Side-chain substitutions in a minibinder against a MarR-type protein

The target was an HTH marR-type domain-containing protein from Eubacteriales, possibly just one domain of it.

Target sequence: MSEIKHIGRKINILSHKIKRRIGKVSLEYGISSMQAKILGYIFHQAPKRDIFQKTIEEEFDIRRSSVTSVLSLMEKNGLIERVSVCEDARLKKIILTDKGIEVHKSVYKEIEIVESIIYDSLSKEELELFSEILERLSKKIAD

Starting binder sequence: QPLSFFAWYELFIRFYRLLRRRDRGGSGPDPAEEAELMALAERLAEESPSEYVREQARALLERFRARRR

Here is the predicted structure of the unmutated complex.
């Protein structure tokens, strides 16, 4: 064990490999990383709540003008729609189109493939220890 | 466990399309289709090996039932 070093670099390399696999799917659909994150957010929050532009501004802590630009491009590209809520035409919730759902599904499928590779490569004991180690290191480094 | 997530995605897509149709001013959901989707969601909420899938299925049931009222 005398040659265990450069752990931080190894973590960065693994993270880059994971991000590259997932990002390749986003690029194939011609969308940015931010657009992919917004699609996932809308998809996963839909069982819990309606999503408005302000919801996205707050979740991502991004200026209104930047969110407006991103959402307008996503709408133009057919990924999302805005629909009026009840009788208040000024209040519009954001929903996914079939195209938006398919793009997110493709991204999430790649995430699931990566998870499957990890699960198939490690024992249950190794997975549990690895998860604990990652959480511990994350807390220590955040200080 | 990819198949557990994919089964949930299929349920959610069907549910999402119902909500979207309603939001666009379409007719309300077919009672038979709604009952089928709720039954599937109940199964996932109790039987899925994934805690994430169970939580999402429960949230979907709660929201769907609340919209009926």
């Amino acid at each position: 064990m005398s040659e265990i070093k450069h752990i931080g670099r190894k973590i960065n390399i693994l993270s880059h490999k994971i991000k590259r696999r997932i990002g390749k799917v986003s690029l194939e659909y011609g969308i940015s990383s931010m657009q992919a994150k917004i699609l996932g957010y809308i998809f996963h929050q839909a069982p819990k709540r309606d999503i408005f532009q302000k919801t996205i501004e707050e979740e991502f802590d991004i200026r209104r003008s930047s969110v407006t630009s991103v959402l307008s491009l996503m709408e133009k590209n057919g990924l999302i729609e805005r629909v009026s809520v009840c009788e208040d035409a000024r209040l519009k919730k954001i929903i996914l189109t079939d195209k938006g759902i398919e793009v997110h599904k493709s991204v999430y499928k790649e995430i699931e493939i990566v998870e499957s590779i990890i699960y198939d490569s490690l024992s249950k004991e190794e997975l549990e220890l690895f998860s604990e180690i990652l959480e511990r290191l994350s807390k220590k480094i955040a200080d | 466990q990819p198949l557990s997530f994919f089964a949930w995605y299929e349920l959610f897509i069907r549910f999402y399309r119902l909500l979207r149709r309603r939001d666009r001013g379409g007719s309300g959901p077919d009672p038979a289709e709604e009952a089928e989707l709720m039954a599937l969601a109940e199964r996932l909420a109790e039987e899925s090996p994934s805690e994430y899938v169970r939580e999402q299925a429960r949230a979907l049931l709660e929201r769907f039932r609340a919209r009926r009222r």

However plausible they look, all the structures and binding effects here were computed rather than measured.

1. We began with F5H, D23G and L60K. In the binder's first helix, F5 rested against target Y108 and E112, and D23 formed a salt bridge with target K93; in its third helix, L60 touched target P47. Our calculations indicated that these substitutions strongly disfavored complex formation. No reliable pose emerged, so we could not apportion blame, and the starting design remained our baseline, the best design so far.

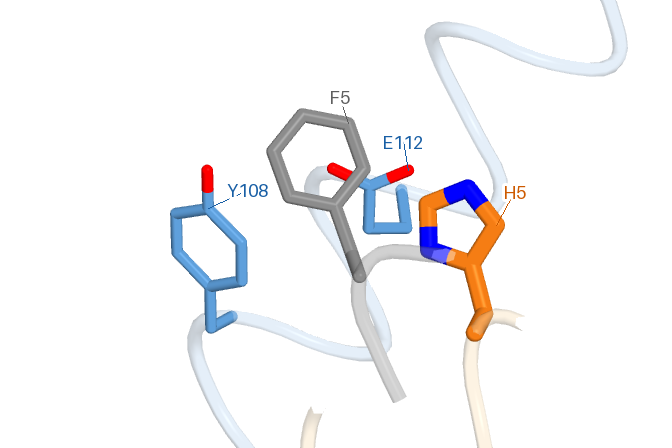
F5H, superimposed on the earlier pose, near target Y108 and E112; old side chains are gray, new ones orange and target residues blue. Each close-up shows one of several predicted models, with close polar atoms joined by dashes; only those that persist from model to model count as bonds in the text.

2. D23Y alone replaced the aspartate paired with target K93. For this variant, the interface was predicted to bind worse. The binder could not be placed with confidence, leaving no contacts to explain why.

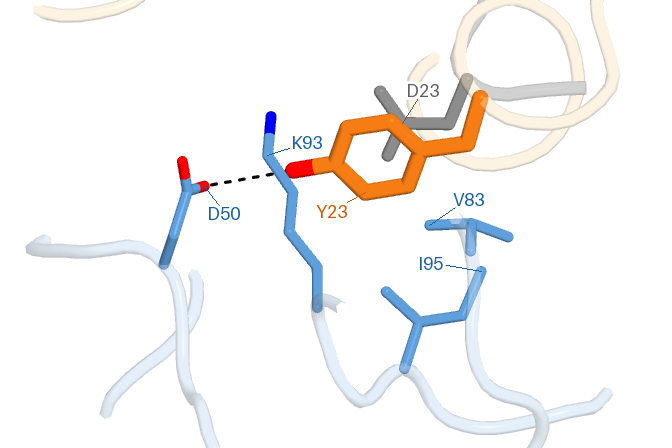
D23Y with target D50, V83, K93 and I95.

3. Next came Y9F, F15W and S50D. Binder Y9 touched target F43, H104 and Y108, hydrogen-bonding to the histidine; F15, also in helix 1, and loop residue S50 had no lasting partners. The resulting design was predicted to be a tighter binder and became the baseline. F9 lay against target F43, I101 and K105, W15 reached target A46 and P47, and binder W8 also met that proline. The binder's D50 made no steady contact. Broader nonpolar packing probably helped, though no single substitution could claim the credit.

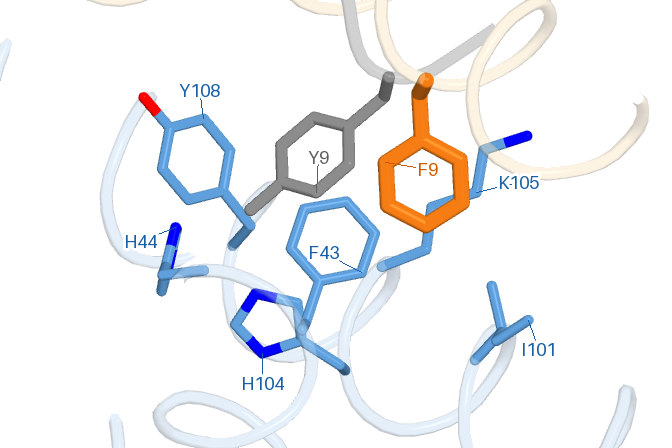
Y9F with target F43, H44, I101, H104, K105 and Y108.

4. F6D changed a helix 1 phenylalanine that now leaned on target K109. In silico, it raised affinity greatly, and we carried it forward. D6 formed a salt bridge with that lysine, while binder W8 picked up target F43. A carboxylate presumably suited this positively charged edge of the site better than a ring did.

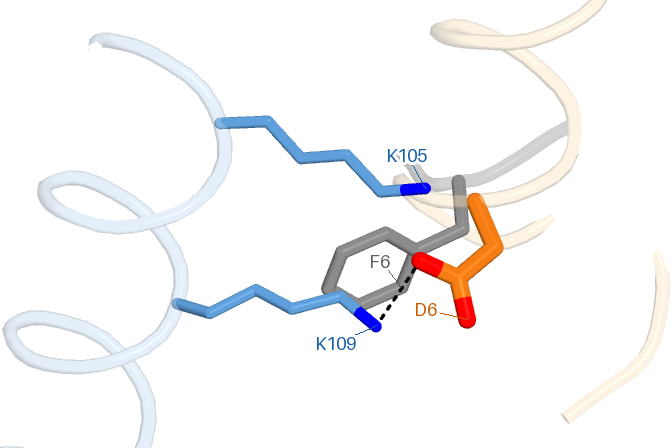
F6D with target K105 and K109.

5. This step combined F9W, Y16I, R17Y and Q56V. Binder F9 contacted target F43, I101, H104 and K105. Y16 touched target A46, I95, L96 and I101 and hydrogen-bonded to the L96 backbone; R17 paired with target D98; and Q56, in helix 3, hydrogen-bonded to target H44. Our calculations indicated that the set heavily disfavored the complex. No trustworthy pose was found. Crowding at position 9 or the loss of polar partners might have been responsible.

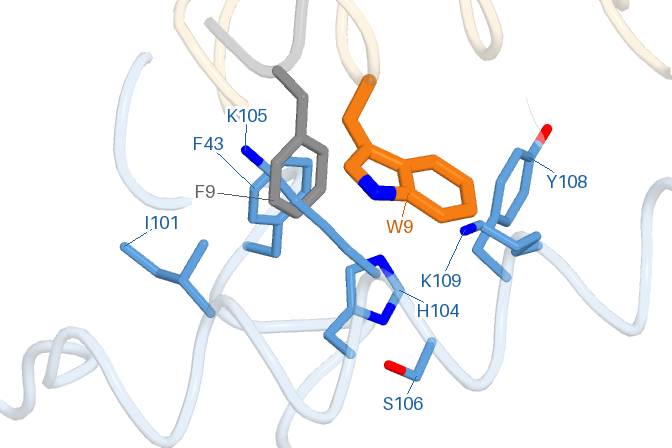
F9W with target F43, I101, H104, K105, S106, Y108 and K109.

6. A59L enlarged a helix 3 alanine that sat against target P47 and K48. For this variant, the modelled interface bound far worse. Leucine held no steady contact, binder W8 lost target F43 and P47, and the bridge from D6 to target K109 disappeared. The branched side chain apparently fitted poorly here and disturbed the seating of helix 1.

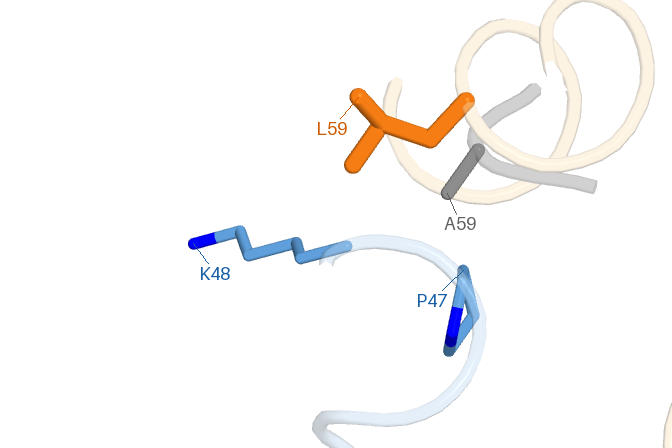
A59L with target P47 and K48.

7. We then tried Y16S, R20I, Q56N and R69Q. Binder Y16 and R20 both touched target I95 and hydrogen-bonded to the L96 backbone, and R20 also paired with target D98. Q56 bonded to target H44, while terminal R69 had no partner. The result was predicted to bind about as tightly as the baseline, which we kept. S16 preserved the backbone bond, I20 lay against target E81 and I95, and N56 touched target P47. The large ring at position 16 thus seemed dispensable.

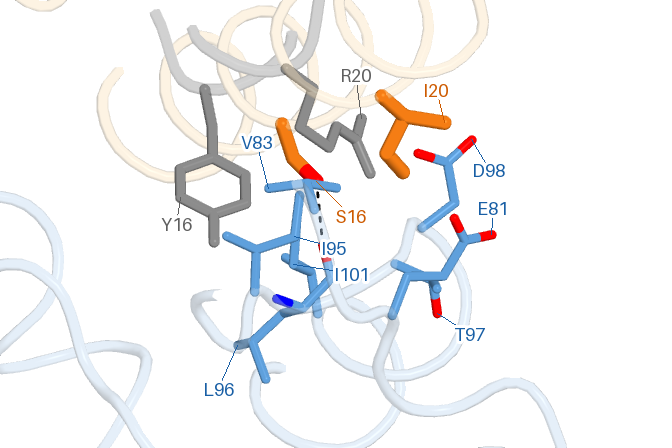
Y16S and R20I with target E81, V83, I95, L96, T97, D98 and I101.

8. D23Y returned on the current baseline, again replacing the partner of target K93. In silico, affinity was essentially unaltered, and the baseline stood. Tyrosine hydrogen-bonded to target D50 and K93 and covered the strand residues V83, K93 and I95, plausibly offsetting the lost salt bridge. The contrast with step 2 suggested that its effect depended on the rest of the binder.

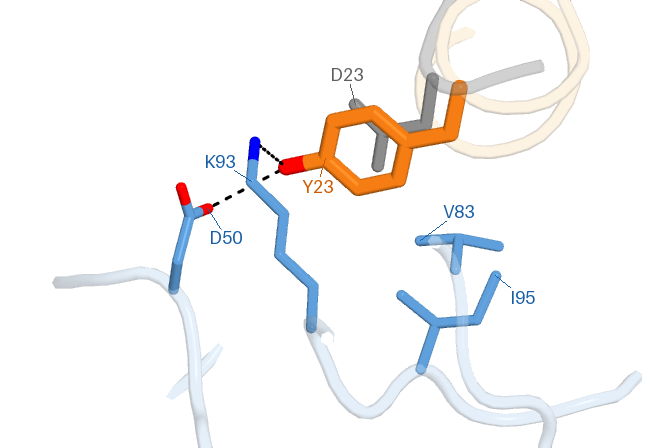
D23Y with target D50, V83, K93 and I95.

9. The next set was R20Y, R24G, D50E and L60F. Binder R20 and R24 formed salt bridges with target D98 and E81, respectively; the binder's D50 lay near the like-charged target E112, and L60 grazed target P47. Our calculations indicated that complex formation was sharply disfavored. Y20 touched target K93 and I95, G24 touched nothing, and E50 and F60 merely brushed the target. Both bridges vanished, as did that of binder D23. Glycine may also have loosened the end of the helix.

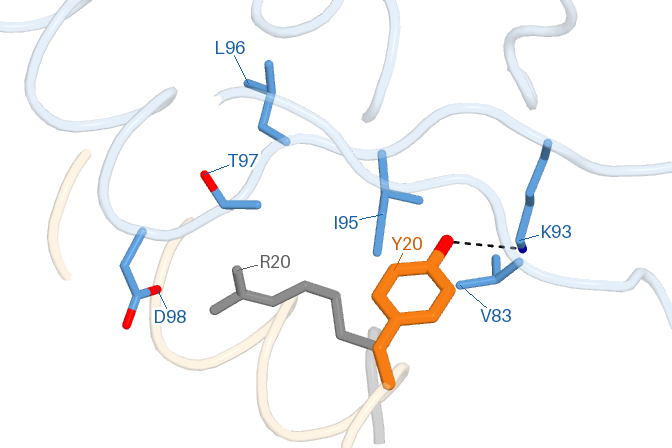
R20Y with target V83, K93, I95, L96, T97 and D98.

10. F5M, R20M and R24F replaced the ring on target Y108 and the same two arginines. For this variant, the interface was predicted to bind no differently, so it was not adopted. M5 touched target F43 and Y108, M20 touched target I95, and F24 touched target V83. Nonpolar packing on the strands could apparently stand in for those two salt bridges.

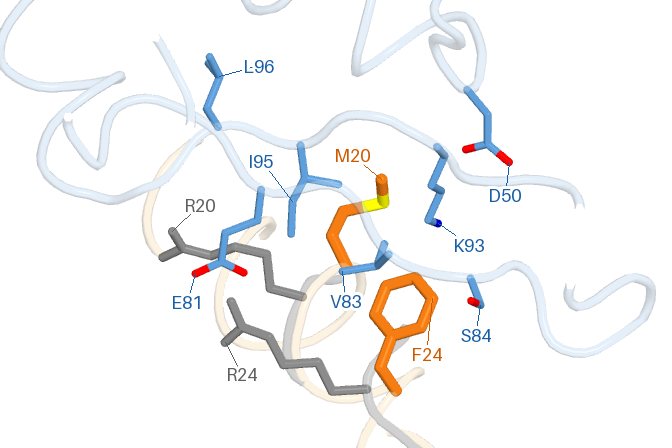
R20M and R24F with target D50, E81, V83, S84, K93, I95 and L96.

11. We evaluated F5L, F12Y and I13L together. Binder F5 touched target Y108, I13 touched target I101, and F12, midway along helix 1, nestled among target F43, A46, P47 and I101. The result was a looser binder in the prediction. Both leucines kept the old partners. Y12 hydrogen-bonded to the backbone of target F43 but lost A46, hinting that the hydroxyl shifted the ring within a largely nonpolar pocket.

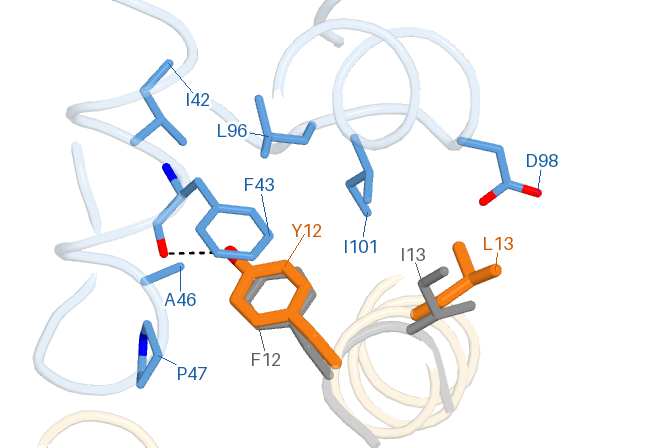
F12Y and I13L with target I42, F43, A46, P47, L96, D98 and I101.

12. Then came F9Q, D23I, A59Y and L60I. Binder F9 lay between target F43 and the helix bearing I101 and K105, D23 paired with target K93, and A59 and L60 faced target P47. In silico, the set lowered affinity. Q9 made only glancing contacts, I23 moved to target V83, and binder D6 lost its salt bridge. I60 touched target P47, and Y59 retained P47 and K48, so size alone did not explain step 6. Losing the ring at position 9 was a likely cost.

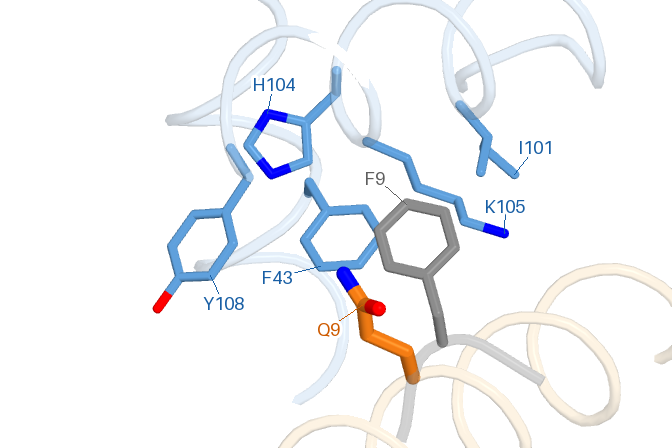
F9Q with target F43, I101, H104, K105 and Y108.

13. F9V, E55L and Q56L altered that same ring and two polar residues of helix 3: E55, paired with target K48, and Q56, bonded to target H44. Our calculations indicated that they strongly disfavored the complex. The binder shifted, with V9 touching only target K105 and Y108, L55 finding no partner and L56 just skimming target Y108. Valine was probably too short to reach target F43, and leucines could not replace the polar links.

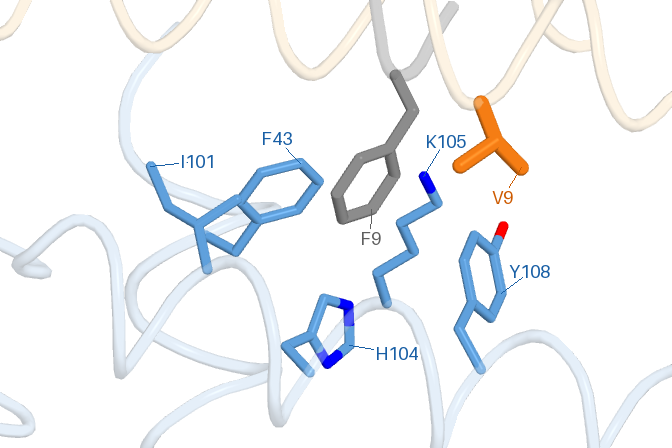
F9V with target F43, I101, H104, K105 and Y108.

14. F12L by itself changed the ring held among target F43, A46, P47 and I101. For this variant, the computed interface bound much worse. Leucine kept only target F43, the pose moved, and binder W8 and F9 lost contacts too. Hydrophobicity alone did not seem to be enough for this pocket.

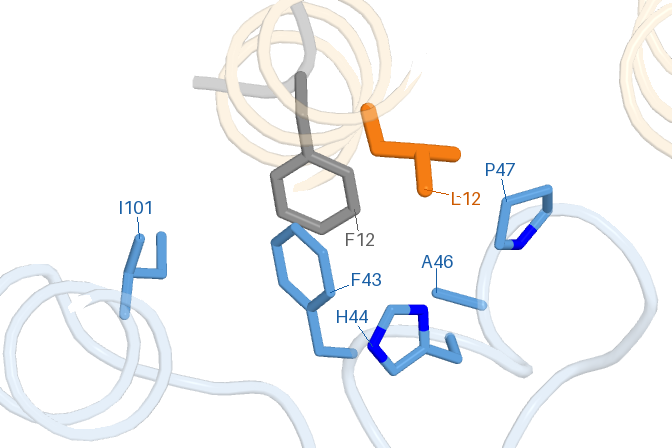
F12L with target F43, H44, A46, P47 and I101.

15. We next combined F12Y, Q56M and R63F. Besides the pocket ring and the partner of target H44, this changed a helix 3 arginine that bonded to the target's A46 backbone and paired with its D50. The design was predicted to be a looser binder than the baseline. In a shifted pose, Y12 bonded to the backbone of target F43 and H44 but left A46 and I101. M56 had no steady partner, and F63 touched target P47. The new hydrogen bonds apparently did not repay the lost packing and polar links.

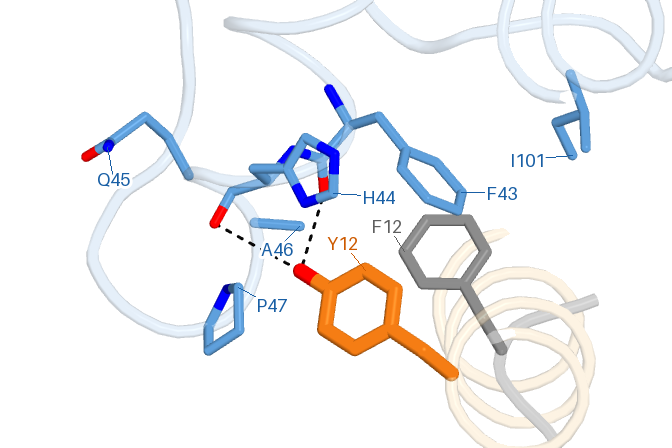
F12Y with target F43, H44, Q45, A46, P47 and I101.

16. F12W put a larger ring in place of the one touching target F43, A46, P47 and I101. In silico, affinity fell steeply. Tryptophan contacted only target F43 and H44, and the binder again shifted, suggesting that the pocket could not accommodate an indole.

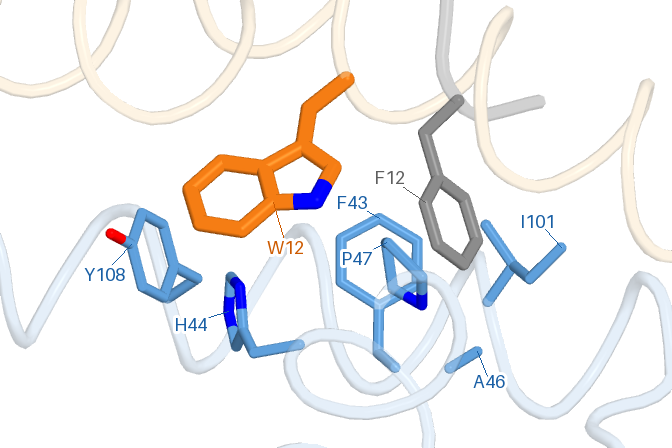
F12W with target F43, H44, A46, P47, I101 and Y108.

17. This step brought W8F, Y16N, D23Y and L61A. Binder W8 touched target F43 and P47, Y16 spanned target A46, I95, L96 and I101, D23 paired with target K93, and L61, in helix 3, had no partner. Our calculations indicated that the set favored complex formation, and it became the baseline. F8 kept target F43, N16 kept I101 and the L96 backbone bond, and Y23 covered target V83, K93 and I95; A61 remained out of contact. Binder F12 gained target L96, and L19 gained target I95. A smaller residue 16 may have let its neighbors settle closer, although the substitutions were not separated on this step.

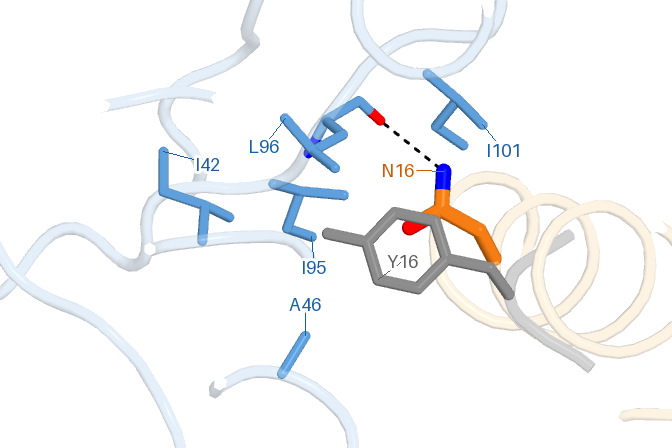
Y16N with target I42, A46, I95, L96 and I101.

18. F12V shrank a side chain that now touched target F43, A46, P47, L96 and I101. For this variant, the interface was expected to bind worse. Valine reached only target F43, and binder L19 lost target I95. Much of the pocket was presumably left unfilled.

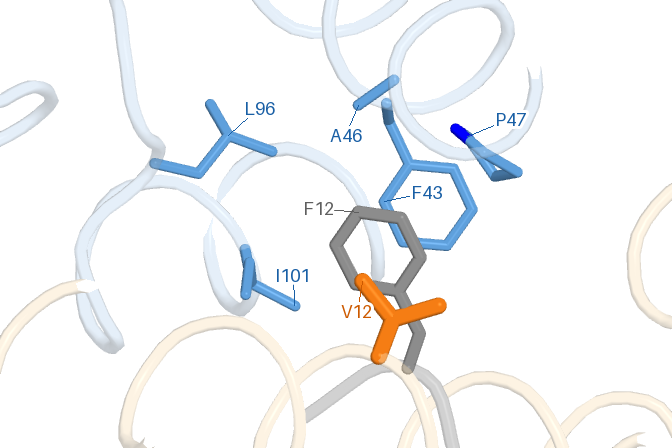
F12V with target F43, A46, P47, L96 and I101.

19. We also evaluated N16S, R20M, Y23R and Q56N. Binder N16 met target L96 and I101, R20 bridged target E81 and D98, Y23 covered target V83, K93 and I95, and Q56 bonded to target H44. The result was predicted to bind more loosely than the baseline. S16 kept its backbone bond but lost target I101, M20 retained packing without salt bridges, and N56 barely reached the target. R23 paired with target E81 but gave up K93 and I95. Similar changes at 16, 20 and 56 had been tolerated earlier, so losing the tyrosine, or the accumulation of losses, may have mattered.

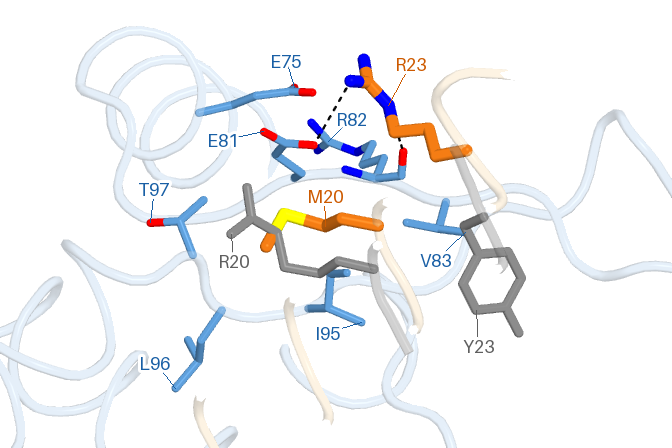
R20M and Y23R with target E75, E81, R82, V83, I95, L96 and T97.

The best design overall came from step 17. It carried F6D, W8F, Y9F, F15W, Y16N, D23Y, S50D and L61A, had a confidently modelled interface, and was predicted to bind far better than the starting design.

Final binder sequence: QPLSFDAFFELFIRWNRLLRRRYRGGSGPDPAEEAELMALAERLAEESPDEYVREQARALAERFRARRR

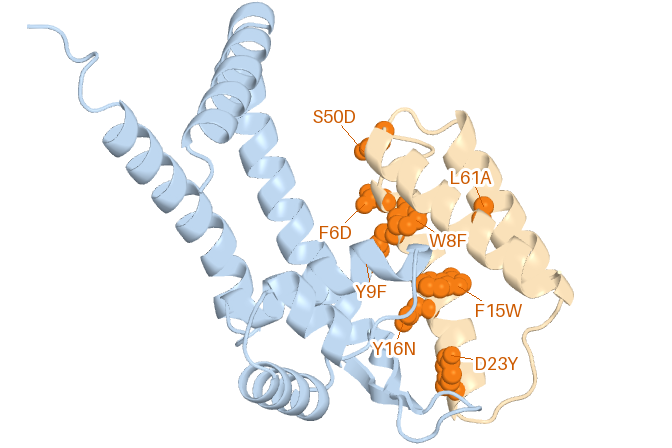
The final complex, with the target pale blue, the binder pale orange and side chains that differ from the start as orange spheres.

So what did this target want? The predictions favored a nonpolar core on binder helix 1, centered on phenylalanine at position 12 among target F43, A46, P47, L96 and I101. Leucine, valine and tryptophan each lowered predicted affinity there, as did both sets containing tyrosine. Phenylalanine also appeared preferable at 9, though it was never varied alone, with F5, F8, I13 and W15 completing the patch. The clearest single gain came from aspartate at 6, facing target K109.

Along the target's strands, the predictions allowed more freedom. A small polar residue at 16 could hold the backbone of target L96, and tyrosine at 23 could cover target V83, K93 and I95, given the right background. Binder arginines 17, 20 and 24 met the target's acidic D98 and E81, although nonpolar replacements at 20 and 24 were sometimes tolerated.

On helix 3, the favored design kept alanine at 59 against target P47, with E55, Q56 and R63 facing target K48, H44 and D50. The predictions argued against leucine at 59 and, less directly, against making those polar residues hydrophobic or putting glycine at 23 or 24.